# Minibinder design against UPF0122 protein GXX47_01310

The target is UPF0122 protein GXX47_01310, from Bacillota.

Target sequence: MIDQTVHMGLLFDFYGQLLTEKQRLFFSLYHQDDLSLGEIAEQYGVTRQAVYDIIQRSQKTLINFEEKLGLIKRHIRQREQLERLQKKLKELADELAQTAASMPWQKQLAEAQALLAELIEEF

Starting binder: PSPAERRRLRAIELRRRLIEVIKALKDLLKAIAAHGASGKILRKIREIIKLAEKKRKGAEKQIAELEAQ

Computed backbone of the complex, before any changes:
């Protein structure tokens, strides 16, 4: 299950180019910069309702593209597969720790785990 | 960069990082084998390497598809 803020960020990352310039601006101010509807309205000289309407339309447009294209769904599936690989490596690490007197492979194991962890964190 | 370029750059970075992970896993396999590990352990690390290679090949395929656009 994905946090609402993370999901809106992914929608914008994958589909934001399909929004109008004003839609991208208001969406990013609201969802990425955490400005309130009132703050955006004041800054751009429009009503809160106008800001809300633009953001709502933008959100619906992005959600509709994801419903048709599934790019976020595929991205999440890829991350899950990488996390499963990490789990298998952790299980191997636990078995090695149970059987090792000296653990001469400890540096190589730590390096593999660190590189995979960094990959997943930045994915 | 455009969203399509972002997707391409992500796939390139994924491939690059998987190559590093696979090298580290192969180094681990060599170290484990040099110290008389059981066949069970050797099979497990080889299976992990095979899965990582499958993911690297998938990323390379994605790069090729995006570059063809």
């Amino acid at each position: 299950m994905i946090d609402q803020t993370v999901h809106m960020g992914l929608l914008f990352d994958f589909y934001g180019q399909l929004l109008t310039e004003k839609q991208r601006l208001f969406f990013s101010l609201y969802h990425q910069d955490d400005l309130s509807l009132g703050e955006i309205a004041e800054q751009y000289g429009v009503t809160r309702q106008a800001v809300y309407d633009i953001i709502q339309r933008s959100q619906k447009t992005l959600i509709n593209f994801e419903e048709k294209l599934g790019l976020i769904k595929r991205h999440i599936r890829q991350r899950e597969q990488l996390e499963r690989l990490q789990k298998k490596l952790k299980e191997l690490a636990d078995e090695l720790a149970q059987t090792a007197a000296s653990m001469p492979w400890q540096k190589q194991l730590a390096e593999a785990q660190a590189l995979l962890a960094e990959l997943i964190e930045e994915f | 960069p455009s969203p399509a370029e972002r997707r391409r750059l992500r796939a390139i970075e994924l491939r690059r990082r998987l190559i590093e992970v696979i090298k580290a896993l192969k180094d681990l396999l060599k170290a484990i084998a040099a110290h008389g590990a059981s066949g069970k352990i050797l099979r497990k690390i080889r299976e992990i390497i095979k899965l990582a290679e499958k993911k690297r090949k998938g990323a390379e395929k994605q790069i090729a598809e995006l570059e063809a656009q």

All structures and binding effects here are inferred by computation, not observed.

## Step 1: Ile32Leu/Lys55Met

Ile32, on the binder's first helix, packs against target Leu96 and Trp105. Lys55, on its second, hydrogen-bonds to target Gln81. Relative to the starting design, the swaps strengthen the predicted association, and the variant becomes the baseline.

Leu32 keeps the same partners, while Met55 gives up the hydrogen bond and rests on target Gln81 and Leu82. An uncharged side chain may suit this partly hydrophobic patch, though neither swap is tested alone.

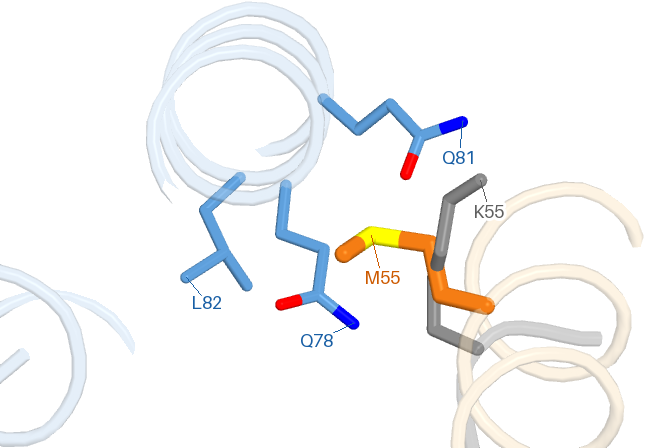
Lys55Met beside target Gln78, Gln81 and Leu82, with the old side chain gray, the new one orange and target residues blue. Dashes in these pictures mark polar contacts in a single prediction; the text follows the consensus of the predictions, so the two can differ.

## Step 2: Pro3Leu/Arg7Gln

At the start of the first helix, Pro3 touches target Tyr15 and Leu18, while Arg7 lies on target Leu71 and hydrogen-bonds to His75. Predicted binding is enhanced, and both swaps join the baseline.

Leu3 now meets target Tyr15 and Leu71, and Gln7 meets Phe14 and Leu71. Binder Glu47 also gains a salt bridge to target Lys88. Covering the nonpolar patch with uncharged side chains may help, but the swaps' contributions cannot be separated.

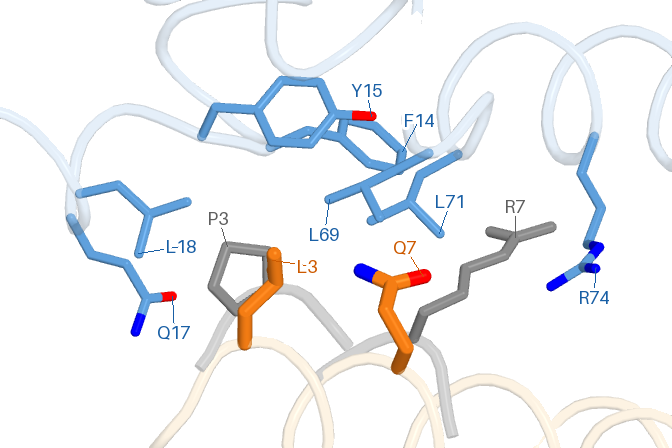
Pro3Leu/Arg7Gln among target residues including Phe14, Tyr15, Leu18 and Leu71.

## Step 3: Arg17Tyr/Ile41Leu

Arg17, in the first helix, packs on target Leu119 and forms a salt bridge with Glu122. Ile41, in the second, touches target Leu92, Glu95 and Leu96. The variant is predicted to bind no differently from the baseline, which stays.

Tyr17 spreads over target Leu115, Glu118 and Leu119 and hydrogen-bonds to Glu118 and Glu122. Leu41 retains only Leu96, so gains and losses may cancel.

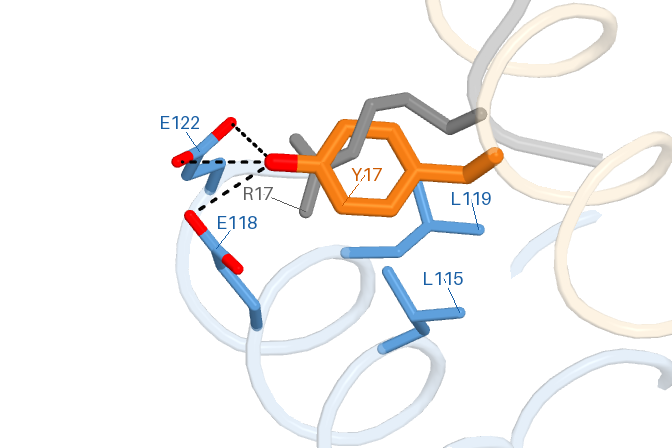
Arg17Tyr with target Leu115, Glu118, Leu119 and Glu122.

## Step 4: Arg17Gln/Ile41Val

These swaps shorten both the binder's partner for target Glu122 and its contact with Leu92, Glu95 and Leu96. Computed binding is essentially unaltered, and neither is kept.

Gln17 stays on target Leu119 and hydrogen-bonds to Glu122, while Val41 touches only Leu96. The salt bridge appears replaceable.

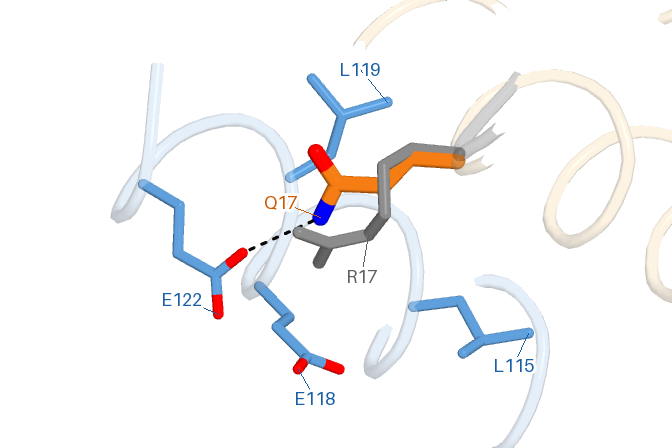
Arg17Gln with target Leu115, Glu118, Leu119 and Glu122.

## Step 5: Ile41Thr/Glu47Ile

In the second helix, Ile41 covers target Leu92, Glu95 and Leu96, and Glu47 pairs with target Lys88. With these swaps, affinity will probably stay put, and the baseline stands.

Thr41 only grazes the two leucines, and Ile47 finds no lasting partner. Neither original contact seems essential.

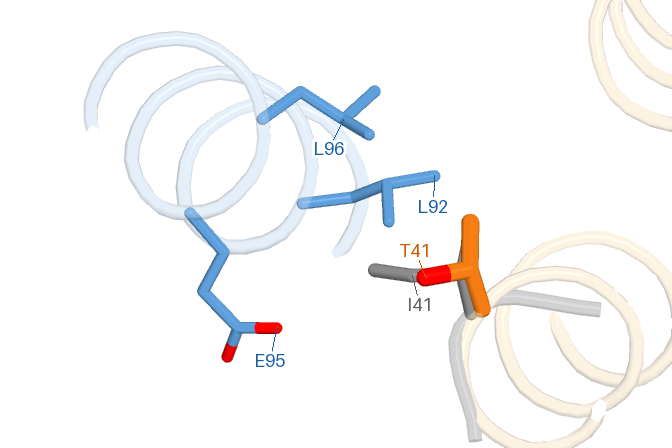
Ile41Thr with target Leu92, Glu95 and Leu96.

## Step 6: Arg10Ile/Met55Phe

Arg10, in the first helix, leans on target Phe14, while the baseline's Met55 lies against target Gln78, Gln81 and Leu82. The modelled variant is neither stronger nor weaker, and is set aside.

Ile10 loses steady contact with the target, as binder Gln7 does with Phe14. Phe55 has the same partners as methionine, so its ring apparently adds little.

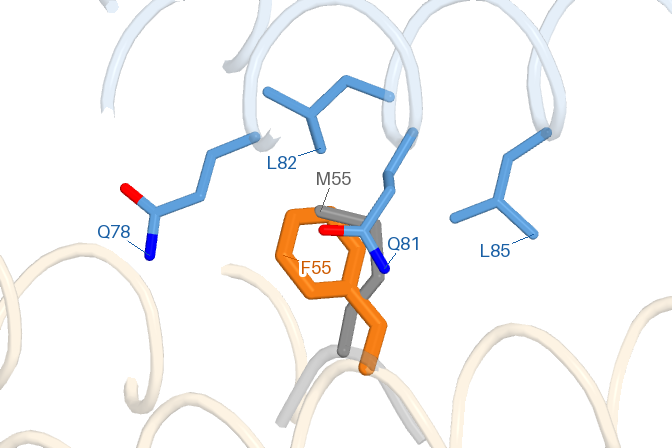
Met55Phe with target Gln78, Gln81, Leu82 and Leu85.

## Step 7: Glu20Phe/Gln62Glu

Glu20, in the first helix, just brushes target Leu115. Gln62, late in the second, rests on target Arg74 and hydrogen-bonds to Gln78. The swaps do not appreciably alter the predicted association and are dropped.

Phe20 hardly reaches Leu115 either. Glu62 keeps glutamine's contacts and adds a salt bridge to Arg74, which may be worth little where water competes for the charges.

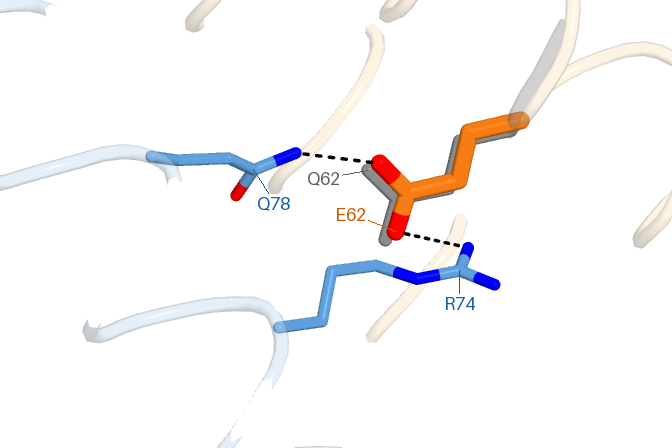
Gln62Glu with target Arg74 and Gln78.

## Step 8: Arg10Lys/Leu51Glu

Arg10 touches target Phe14, and Leu51, in the second helix, packs along target Lys88. Predicted binding is preserved, leaving the baseline in place.

Lys10 makes only glancing contact with Phe14. Glu51 adds a salt bridge to Lys88, but binder Ile48 loses target Leu92, possibly offsetting any benefit.

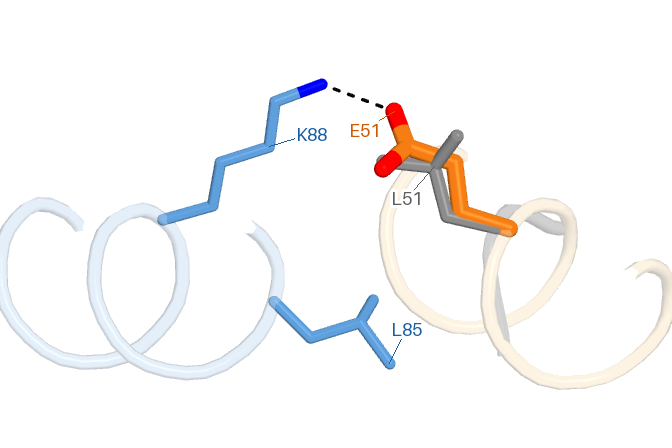
Leu51Glu with target Leu85 and Lys88.

## Step 9: Gln7Asn/Lys40Gln

Gln7 sits against target Phe14 and Leu71, and Lys40, early in the second helix, forms a salt bridge with target Glu95. This variant is expected to bind like the baseline and is not adopted.

The shorter Asn7 keeps only Leu71, and Gln40 scarcely touches Glu95. Binder Lys44 also pairs with Glu95 in the baseline, which may make Lys40 dispensable.

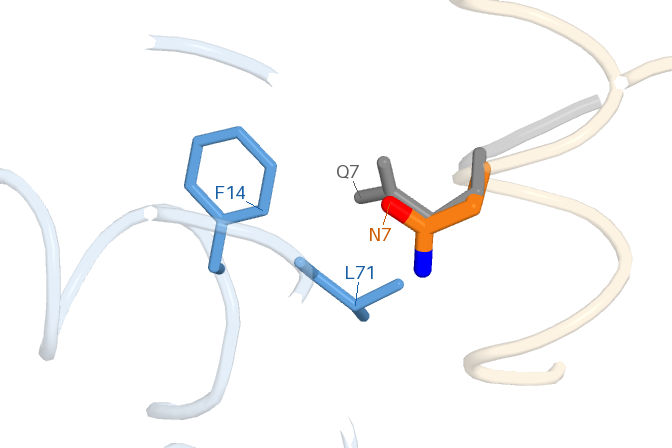
Gln7Asn with target Phe14 and Leu71.

## Step 10: Arg17Glu/Leu32Val

Arg17 contacts target Leu119 and Glu122, while Leu32 sits on target Leu96 and Trp105. The calculation gives about the same binding, so the baseline holds.

Glu17 loses the salt bridge but still packs on Leu119, and Val32 keeps both partners. Tolerance of a reversed charge suggests that pairing with Glu122 contributes little.

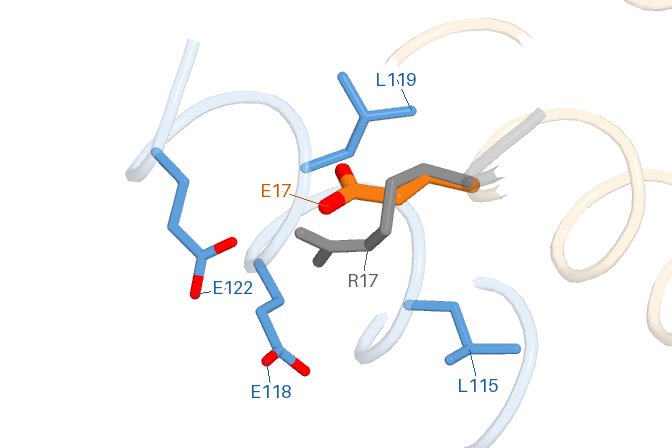
Arg17Glu with target Leu115, Glu118, Leu119 and Glu122.

## Step 11: Leu18Tyr/Met55Ala

The binder's Leu18, in the first helix, touches target Leu119, and Met55 covers target Gln78, Gln81 and Leu82. Affinity is likely to remain where it is, and neither swap is carried forward.

Tyr18 trades Leu119 for target Leu82 and Leu85, while Ala55 only skims Gln81. The tyrosine may compensate by covering Leu82 from the other helix.

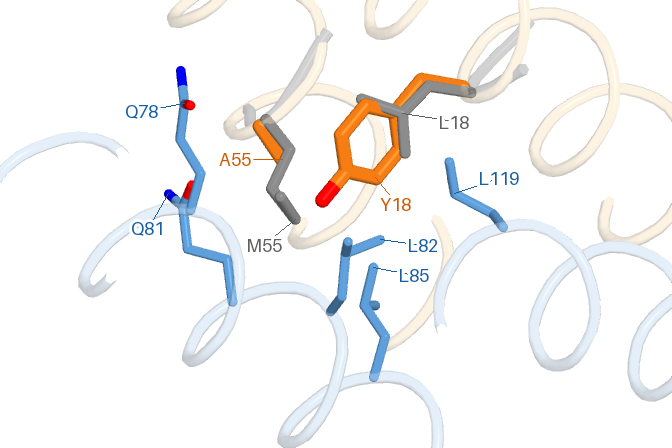
Leu18Tyr/Met55Ala with target Gln78, Gln81, Leu82, Leu85 and Leu119.

## Step 12: Leu28Phe/Leu32Phe

These leucines lie a turn apart on the first helix. Leu28 meets target Trp105, Gln108 and Leu109, and Leu32 meets Leu96 and Trp105. The variant is predicted to be neither stronger nor weaker, and the leucines stay.

Both rings keep those partners, and Phe28 also reaches target Leu92. Binder Ile45 loses that same residue, so the extra bulk may simply redistribute packing.

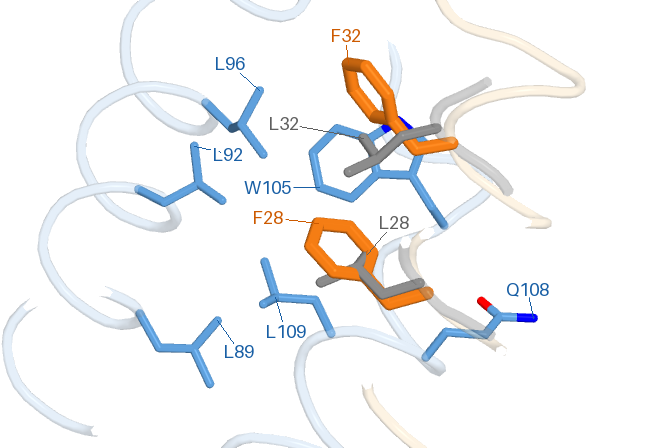
Leu28Phe/Leu32Phe with target residues including Leu92, Leu96, Trp105 and Leu109.

## Step 13: Glu20Pro/Leu25Ser

Midway along the first helix, Glu20 grazes target Leu115 and Leu25 packs against target Leu89 and Ala112. The swaps leave the modelled association much as it was and are not retained.

Pro20 remains marginal, and Ser25 only brushes Ala112. A mid-helix proline and lost hydrophobic packing would ordinarily be costly, and the contacts do not explain the tolerance.

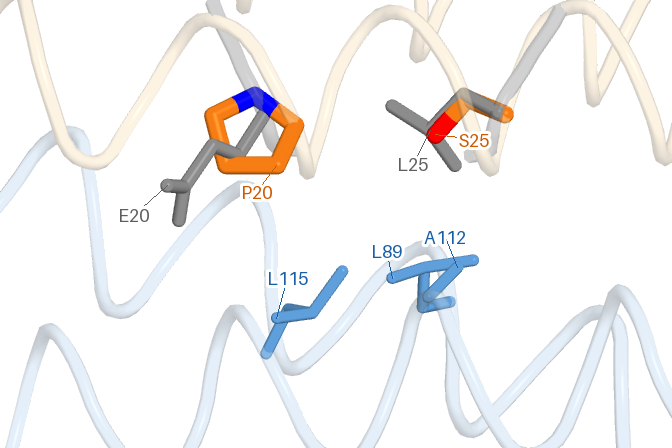
Glu20Pro/Leu25Ser with target Leu89, Ala112 and Leu115.

## Step 14: Ser2Asn/Arg10Ser

Ser2, in the binder's opening loop, lightly touches target Gln17, and Arg10 rests on target Phe14. Computed binding is maintained, with no change of baseline.

Asn2 is just as peripheral, and Ser10 has no stable contact. Together with the isoleucine and lysine variants, this suggests position 10 carries little of the interface.

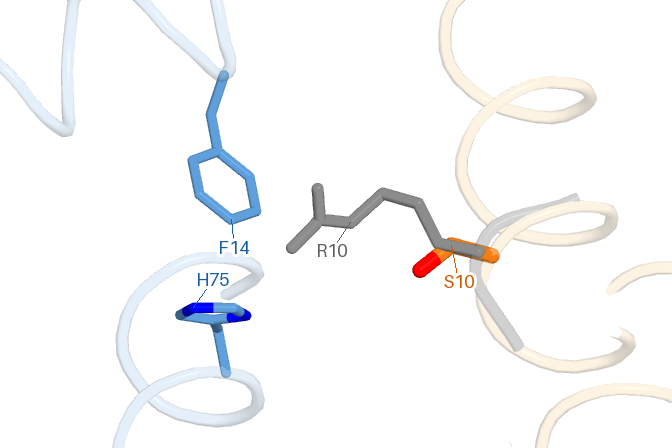
Arg10Ser with target Phe14 and His75.

## Step 15: Lys23Arg/Gln62Trp

Lys23, in the first helix, has no steady target partner, while Gln62 contacts target Arg74 and Gln78. The variant is predicted to match the baseline and is not kept.

Arg23 forms a salt bridge with target Glu111, but binder Asp27 now lies near that same negative charge. Trp62 packs on Arg74 and Gln78 without the hydrogen bond. Both may be even trades.

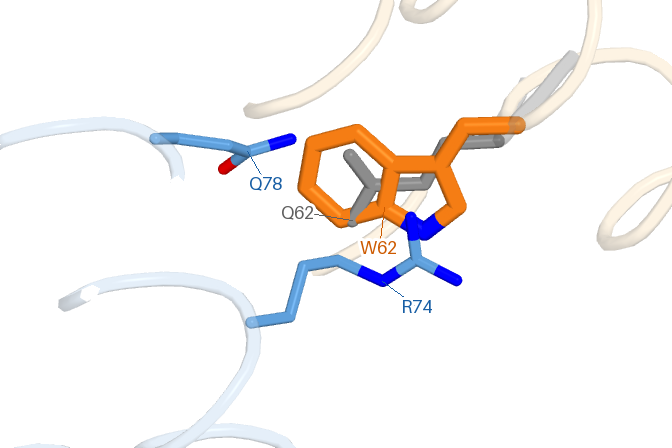
Gln62Trp with target Arg74 and Gln78.

## Step 16: Arg17Gln/Leu32Ile

Arg17 engages target Leu119 and Glu122. Leu32, against target Leu96 and Trp105, returns to its starting identity. Computed binding is again about level, and the baseline remains.

Gln17 hydrogen-bonds to Glu122 as before, and Ile32 keeps leucine's partners. This hints that Lys55Met mattered more in step 1, although the accompanying swap leaves that uncertain.

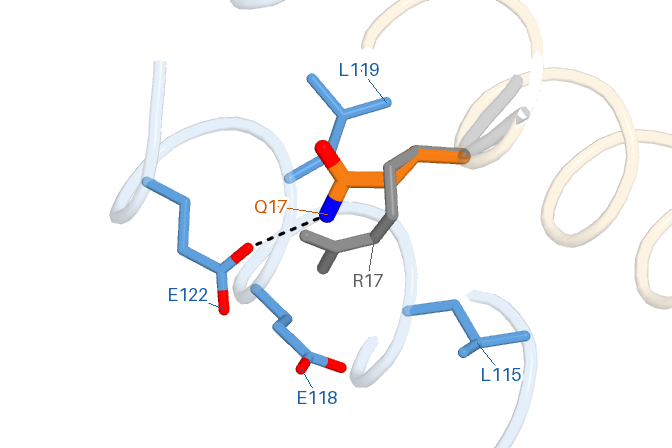
Arg17Gln with target Leu115, Glu118, Leu119 and Glu122.

## Step 17: Met55Phe/Gln62Arg

Met55 lies on target Gln78, Gln81 and Leu82, and Gln62 contacts target Arg74 and Gln78. Affinity will probably hold steady, and the swaps are not taken up.

Phe55 again matches methionine's contacts. Arg62 loses the hydrogen bond to Gln78 and packs against Arg74 despite their like charges. With glutamate also tolerated, charge seems unimportant here.

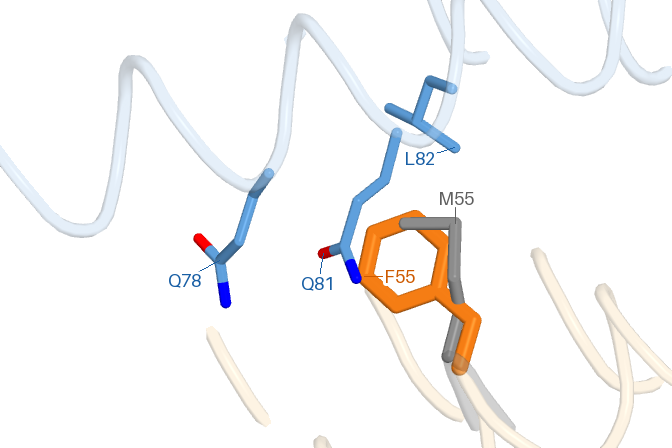
Met55Phe with target Gln78, Gln81 and Leu82.

## Final design: Pro3Leu/Arg7Gln/Ile32Leu/Lys55Met

The best design overall is the baseline from step 2. It is predicted to bind better than the starting design, with a confidently modelled interface.

Final binder: PSLAERQRLRAIELRRRLIEVIKALKDLLKALAAHGASGKILRKIREIIKLAEKMRKGAEKQIAELEAQ

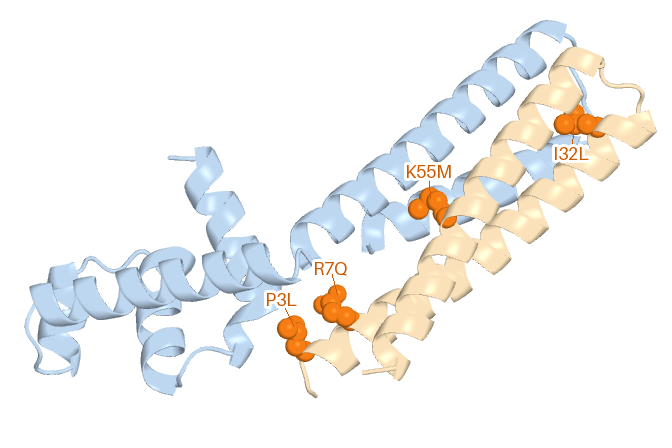
The final complex, with the target pale blue, the binder pale orange and side chains that differ from the start as orange spheres.

## What this target wants from a binder

The predictions favor two helices presenting a long hydrophobic face. On the first, binder Leu14, Leu18 and Val21 cover the region of target Leu115, Leu119 and Phe123. Binder Ala24, Leu25, Leu28, Ala31 and Leu32 continue across target Ala112, Leu89, Leu109, Trp105 and Leu96. On the second, binder Ile41, Ile45, Ile48 and Ala52 line target Leu85, Leu89, Leu92 and Leu96. Several of these positions are never varied, so their importance is inferred from contacts alone.

The predicted gains come with uncharged side chains near hydrophobic target residues: binder Leu3 and Gln7 by target Phe14, Tyr15 and Leu71, and binder Met55, introduced with Leu32, by target Leu82. Position 32 accepts leucine, isoleucine, valine or phenylalanine. Position 55 also accepts phenylalanine, or alanine when paired with binder Tyr18. Positions 10, 17 and 62 tolerate widely different chemistry.

No variant is predicted to be clearly weaker, so the case for avoiding anything is modest. The predictions disfavor going back to the starting pairs, Pro3 with Arg7 and Ile32 with Lys55. They also give no reason to add peripheral salt bridges or aromatic bulk to positions that already pack against the target.